Designing a minibinder for a DUF3368 protein from Endozoicomonas

The surface this binder covers is built mostly from helices, with leucines and valines at its center and charged side chains around the edge. It belongs to a DUF3368 domain-containing protein from Endozoicomonas, and the sequence shown may be a single domain. All structures and binding effects here are computer predictions, not measurements.

Target: MTNIIVADASPLIALGQTPVLDHLKHLNLILMAPDAVLNECRVPGKPACLPIENAIHSGIIKPIADKPDNHPLLQQLQSLLDNGEAQAIIAAMELNACIMIDEKKGRKEASKRGLKVIGSLTLLLQARKQNLIGPLKPITDLLRQNGIRYSDSVIHELLELEAVLLKIAPR

Starting binder, 77 residues: SKSAKIFLDLLFSVFMLETEPEEVYKKIEETMDKAIKKISKLNDRKIRKILRAVFSNSGEEDKEEFVEFVLKKLKSQ

Co-folded model of the target and the binder:
């Protein structure tokens, strides 16, 4: 079964700066995002603005209509999280989908609600494991240059895991 | 440790996406939670059992080599 992923803005902005979005079909993934999330990504000056616009127009990213302001769960979540994260959690629950959030508080709230939670680095690793993209170090160096906040220990562990995954990959 | 937790979180998230039926996904999710919270306190035999369960779709030789690599990394922390 193909996995449906509902994404928050931060991880989409990161992935939009990489080749990963072009390879989602090869990963058996369907990527969706609420309109609120997509509007956050499409702000002029953001590094992934054009790649995300292109992904929406080509059908790589499928928009989800936002829930109305009077939705009870939305009101509850908005007391803790920004609107994009709140909309993404509700959409993922309704679709029985995986959710992609990098921010710690959002990940915790999604997990409390029984959602499968992944991050942007998960898709990078998946694409790398299948040789759909190149080495992760230059990719993550560029992302950090562009303001994506990855700690040194996260990058260290990412690169260690990359090496392991490539060693066990099918030939 | 924190480094081992980061490594395992990334590892499990990758295999979570590769898992097909719901039953296998439940096992990986349960194993991930237990591994992250308790990995430093488990003996080697129990850690290997958890890791083998997570990587059940890999080849036998590659699985064992991978399990030993991860175990070694966890113990070096």
């Amino acid at each position: 079964m193909t996995n449906i992923i509902v994404a928050d803005a931060s991880p989409l902005i990161a992935l939009g700066q990489t080749p990963v979005l072009d390879h989602l079909k090869h990963l058996n993934l369907i990527l969706m995002a609420p309109d609120a999330v997509l509007n956050e990504c499409r702000v002029p000056g953001k590094p992934a603005c054009l790649p995300i616009e292109n992904a929406i127009h080509s059908g790589i990213i499928k928009p989800i209509a936002d829930k109305p302001d009077n939705h009870p769960l939305l009101q509850q979540l908005q007391s803790l999280l920004d609107n994009g994260e709140a909309q993404a959690i509700i959409a993922a629950m309704e679709l029985n989908a995986c959710i992609m959030i990098d921010e710690k508080k959002g990940r915790k709230e999604a997990s409390k609600r029984g959602l499968k939670v992944i991050g942007s680095l998960t898709l990078l690793l998946q694409a790398r494991k299948q040789n759909l993209i190149g080495p992760l170090k230059p990719i993550t160096d560029l992302l950090r240059q562009n303001g994506i906040r990855y700690s040194d220990s996260v990058i260290h562990e990412l690169l260690e895991l990359e090496a392991v995954l490539l060693k066990i990959a099918p030939r | 440790s924190k480094s081992a937790k980061i490594f395992l979180d990334l590892l499990f998230s990758v295999f979570m996406l590769e898992t097909e039926p719901e039953e296998v996904y439940k096992k990986i999710e349960e194993t991930m939670d237990k591994a992250i919270k308790k990995i430093s306190k488990l003996n080697d035999r129990k850690i290997r059992k958890i890791l083998r369960a997570v990587f059940s779709n890999s080849g036998e030789e590659d699985k064992e080599e991978f399990v030993e690599f991860v175990l070694k990394k966890l113990k070096s922390q």

The binder lays its first helix across target residues including T122, L125, E157 and L161, while its last helix lies by E160, V164 and I168. A script picks the changes, and each trial is built on and compared with the working design, the best one so far.

Trial 1. F7H replaces a first-helix phenylalanine that rests against the target's E157, E160 and L161. The variant is predicted to bind more weakly. No reliable bound arrangement emerges, but histidine is smaller and more polar, so it probably covers L161 and the glutamates' carbon stems less well.

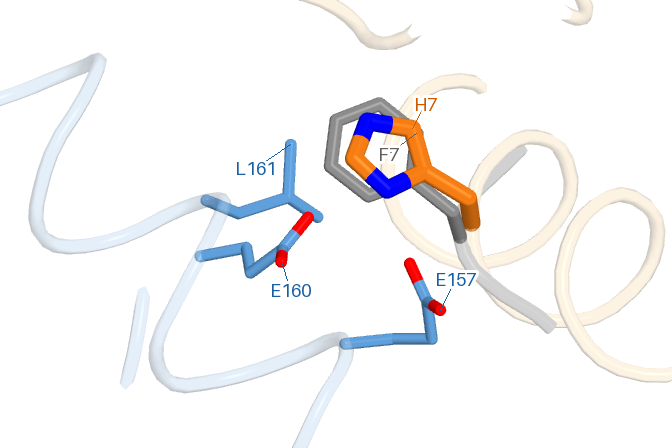
F7H beside target E157, E160 and L161, with the old side chain in gray, the new one in orange and target residues in blue. These views use one predicted model apiece and draw its polar contacts as dashes; the text follows the consensus of the predictions, so the two can differ.

Trial 2. F7W/D9E enlarges the same ring and lengthens binder D9, which has no consistent target contact. Weaker binding is predicted, and the binder's placement is again uncertain. Tryptophan may be too bulky here, though D9E could share the blame.

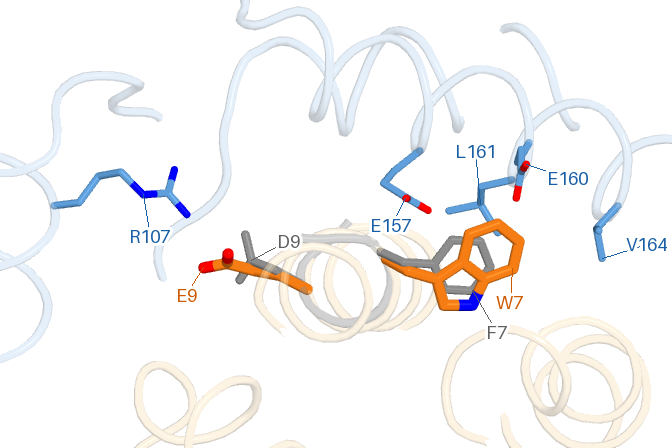
F7W/D9E with target R107, E157, E160, L161 and V164.

Trial 3. S13V/M16Q alters two first-helix residues: S13 sits against target T122 and hydrogen-bonds to it, while M16 only grazes target K116. This pair is predicted to bind more weakly, with no dependable model of the complex. Valine lacks serine's hydroxyl and is branched close to the backbone, either of which could hurt, but its effect cannot be separated from that of M16Q.

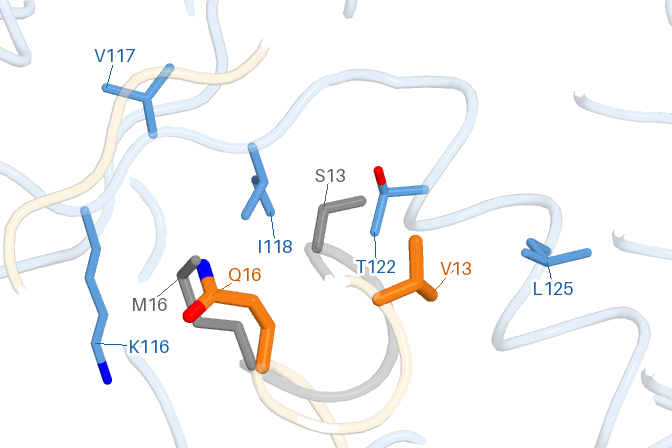
S13V/M16Q near target K116, I118 and T122.

Trial 4. V14Y/E22M/F66L touches three parts of the binder. V14 meets target L125, loop residue E22 has no regular partner, and F66 in the last helix covers target V164 and I168. The prediction is tighter binding, and all three changes enter the working design. Y14 reaches the target's L125, Q126, K129 and L165, with a backbone hydrogen bond involving Q126. M22 lies against target K116, and L66 keeps both of phenylalanine's partners. Some contacts disappear, including the hydrogen bond from binder S13 to T122. Tyrosine's wider reach is a plausible source of the gain, although no variant tests it alone.

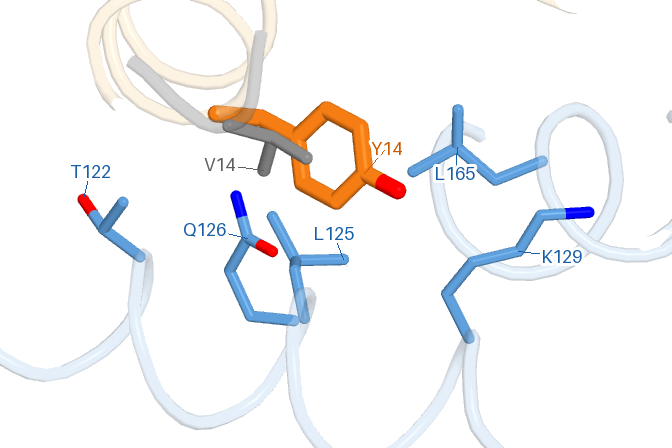
V14Y among target L125, Q126, K129 and L165.

Trial 5. F7A/L66S shrinks binder F7, now against target E157 and L161, and binder L66, against V164 and I168. Predicted binding is much weaker, and the binder finds no convincing position. Removing nonpolar bulk from both helices probably leaves the target's hydrophobic surface poorly covered.

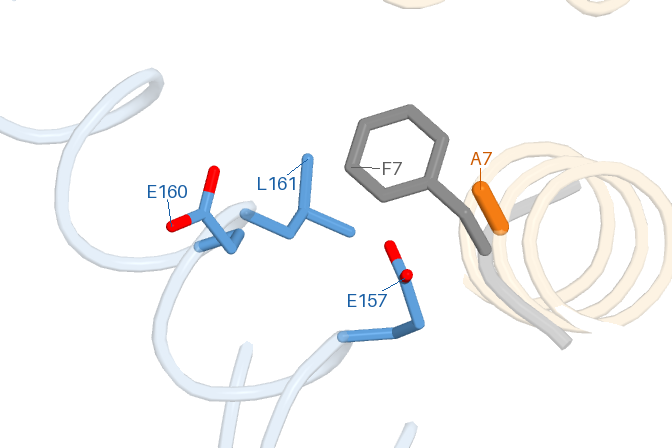
F7A next to target E157, E160 and L161.

Trial 6. L10I/L11E changes neighboring first-helix leucines. L10 nestles among the target's L121, E157 and L158, and L11 touches L161. The design is predicted to bind far more weakly. Its contacts cannot be read with confidence, but glutamate would put a charge against a leucine, and isoleucine's different branching may fit less well. Either or both could be responsible.

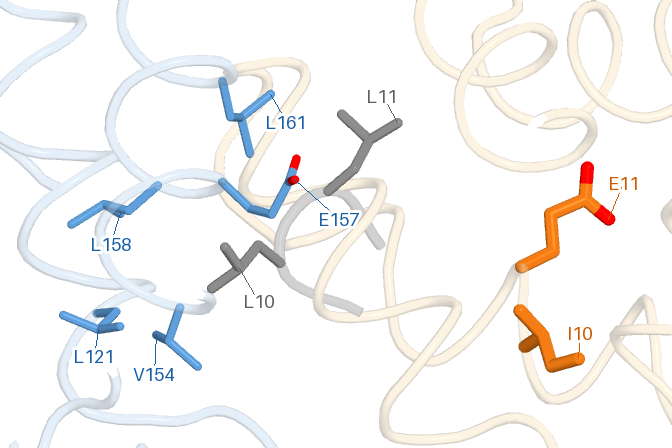
L10I/L11E laid onto the earlier design's pose, with target L121, E157, L158 and L161.

Trial 7. In L17A/E29D/D62N, binder L17 starts out against target N3, I118, T122 and Q126, and E29 just brushes S111 and V117. Binder D62 contacts I168 and hydrogen-bonds to the backbone of A169. Binding is predicted to weaken. A17 retains only a backbone hydrogen bond to N3, D29 has no steady contact, and N62 stays on I168 without the bond to A169. Lost leucine packing and the lost hydrogen bond are both likely costs, evidently not offset by new contacts from binder E60 and E61.

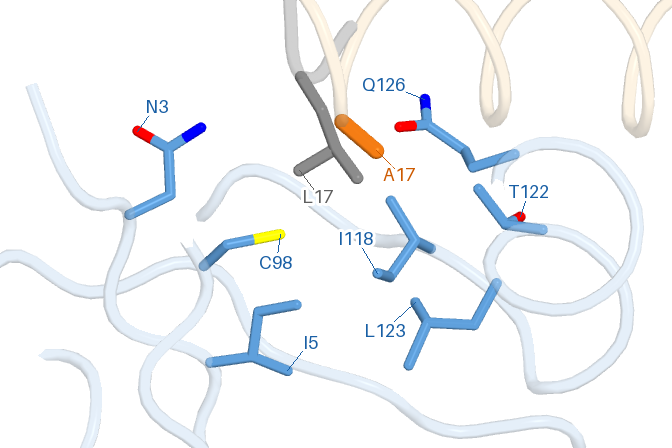
L17A with target N3, I118, T122 and Q126.

Trial 8. E18Q/S58L neutralizes binder E18, which forms a salt bridge with target R171, and replaces S58, a loop residue with no lasting target contact. The result is predicted to bind much more tightly and becomes the working design. Q18 only skims target Q126 in this model, but L58 settles onto I168. Binder F15 also gains contact with L165, and F69 and K73 pack against E160. Added hydrophobic cover on I168 is an attractive explanation, though Q18 may contribute too.

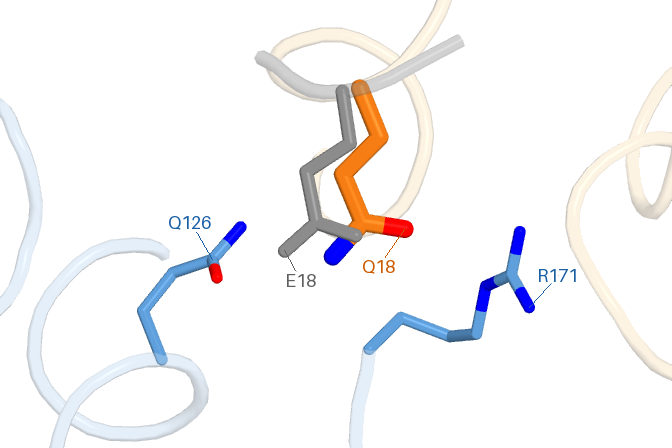
E18Q near target Q126 and R171.

Trial 9. K73R swaps a last-helix lysine that forms salt bridges with both E157 and E160 of the target and also lies against E160. Although the charge is unchanged, the variant is predicted to bind far more weakly. Arginine pairs only with E157, and binder F69 loses E160 as well. Lysine's compact tip seems better suited to serving both glutamates than arginine's broad, flat one.

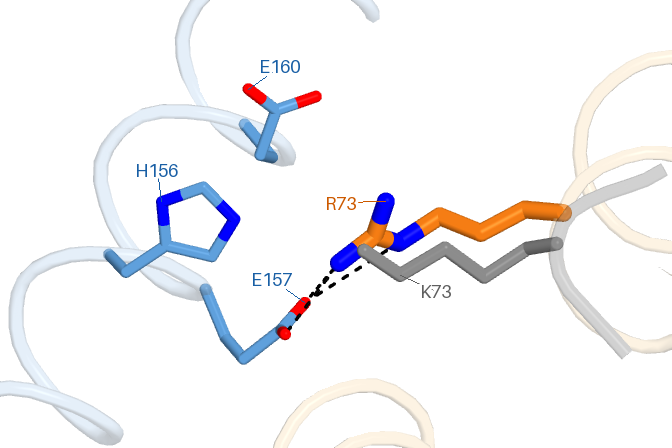
K73R with target H156, E157 and E160.

Trial 10. L58H changes the binder loop leucine resting on target I168. Predicted binding weakens sharply. Histidine makes only glancing contact with I168 and R171, and a new salt bridge from binder E65 to target K167 does not compensate. This single change supports the idea that position 58 needs a nonpolar side chain, which neither serine nor histidine provides.

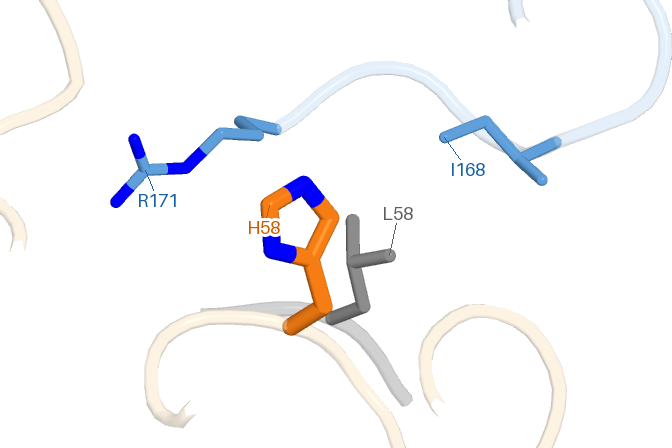
L58H beside target I168 and R171.

Trial 11. I28Y alters a residue in the binder's second helix that has no consistent contact with the target. The variant is predicted to bind more tightly, so Y28 is carried forward. Tyrosine has no steady target contact either, and binder K73 loses its packing against E160 while keeping the salt bridges. The contacts do not explain the gain, which might arise within the binder's own fold.

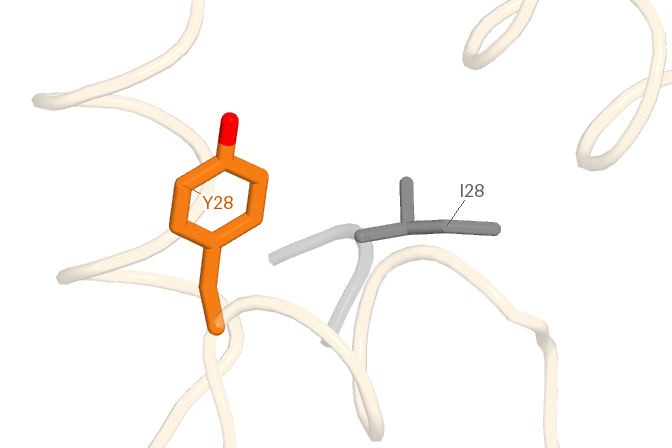
I28Y, with the old binder laid onto the new pose and no target residue close enough to draw.

Trial 12. Q18L/T31A replaces binder Q18, which in the current model hydrogen-bonds to target Q126 and R171, and loop residue T31, which touches target S111. Together they are predicted to weaken binding. L18 leans on Q126 but cannot make those hydrogen bonds, and A31 loses S111. Binder M16 and F69 also lose contacts, while L17 and E20 gain some. A polar side chain may suit position 18 better, but T31A clouds the comparison.

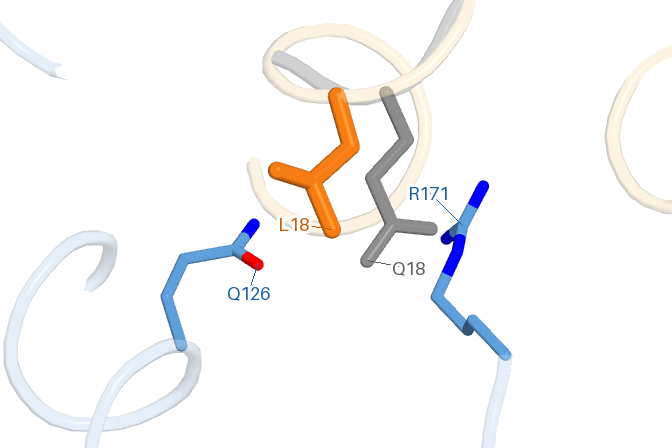
Q18L near target Q126 and R171.

Trial 13. F69E puts an acid in place of the last-helix ring that covers target E160 and V164. Much weaker binding is predicted. E69 holds no steady contact, and the binder shifts on the target. The change probably costs twice, stripping cover from V164 and bringing a negative charge toward E160.

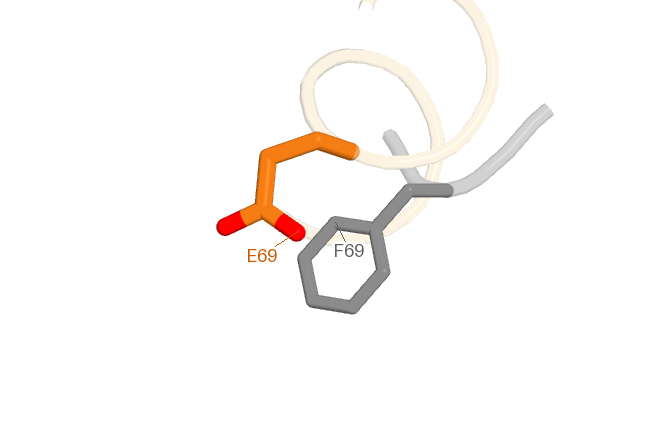
F69E, with the old binder laid onto the new pose and no target residue close enough to draw.

Trial 14. L17A/T19V/K73V combines three binder changes. L17 contacts the target's N3, I118 and Q126, T19 lightly touches K116, and K73 bridges E157 and E160. The combination is predicted to bind far more weakly and yields no trustworthy placement. Losing leucine's bulk and lysine's charge together would fit the earlier trials, though the share of each change is unknown.

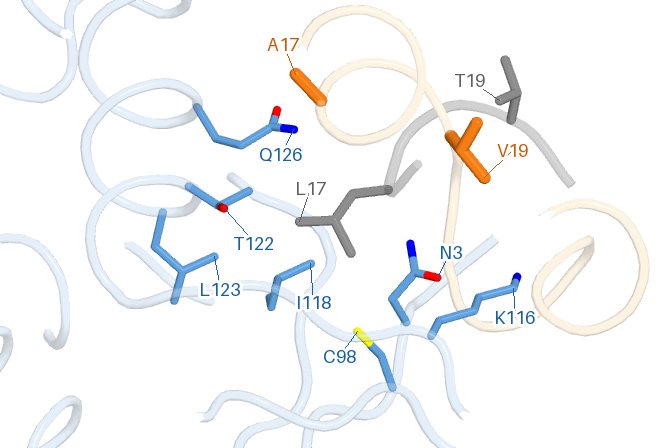
L17A/T19V laid onto the earlier design's pose, with target N3, K116, I118 and Q126.

Trial 15. S13D adds a charge to the first helix where serine sits against target T122. The design is predicted to bind more weakly. D13 contacts I118 and T122 and forms a salt bridge with target R107, but binder D9 loses the one it has with R107 in the working design. The change seems merely to trade one bridge for another while placing a charge beside nonpolar I118.

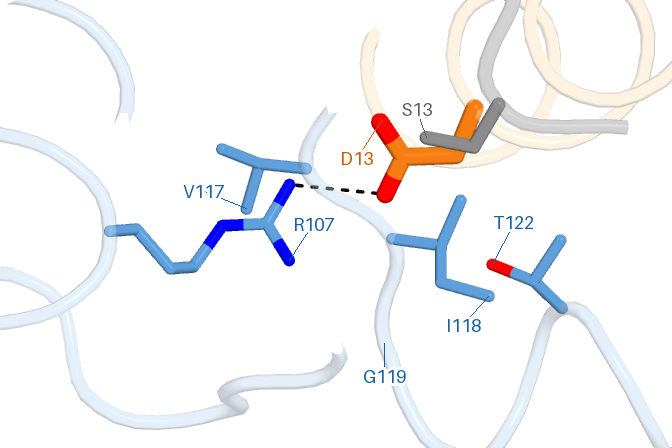
S13D with target R107, I118 and T122.

Trial 16. N57D changes a binder loop residue that makes only faint contact with target R171. Predicted binding is weaker. D57 remains at the fringe of R171 without forming a salt bridge, and binder L17 gains contact with T122. These contacts offer no clear reason for the loss.

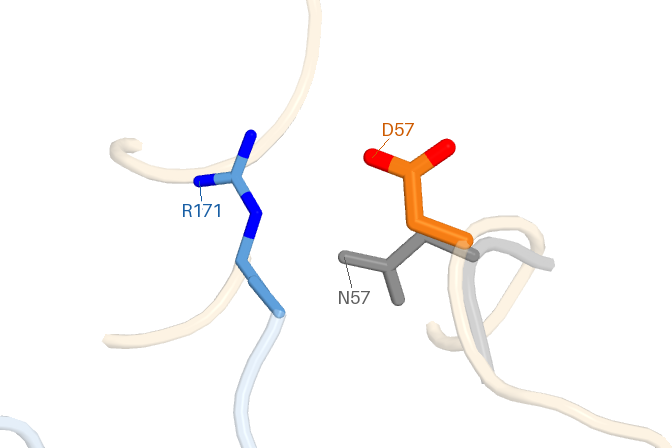
N57D beside target R171.

The best design overall comes from trial 11 and carries V14Y/E18Q/E22M/I28Y/S58L/F66L. It is predicted to bind much more tightly than the starting binder, with a confidently modelled interface.

Final binder: SKSAKIFLDLLFSYFMLQTEPMEVYKKYEETMDKAIKKISKLNDRKIRKILRAVFSNLGEEDKEELVEFVLKKLKSQ

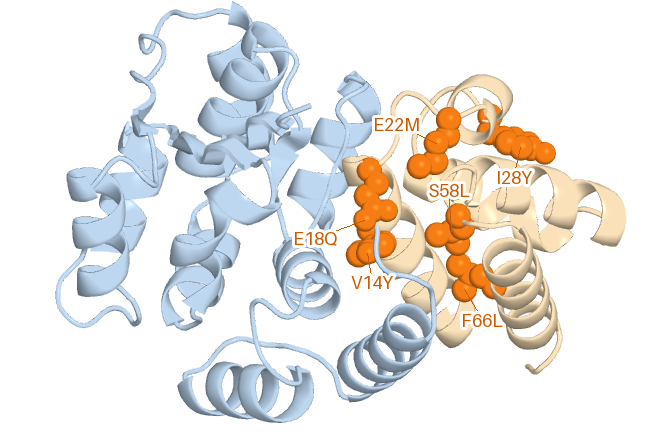
The whole final complex, with the target in pale blue, the binder in pale orange and side chains that differ from the start as orange spheres.

The predictions favor a binder that covers this target's hydrophobic center with well-fitted nonpolar side chains. On the first helix, F7, L10, L11 and L17 supply much of that cover, and Y14 extends it across the target's L125, Q126, K129 and L165. Farther along the binder, F69 lies over target V164 and L58 over I168. Single changes support phenylalanine at 7 and 69 and leucine at 58, while evidence for the others comes from combined changes. Tyrosine at 28 is also favored, for reasons the interface does not show.

At the polar edge, the models favor binder K73 between target E157 and E160 and a small, uncharged S13 against T122. The best design also pairs Q18 with target Q126 and R171, and D9 with R107. The predictions argue against shrinking the nonpolar anchors or making them polar, using arginine at 73, and adding an acid at 13 or 57 just because a target arginine is nearby.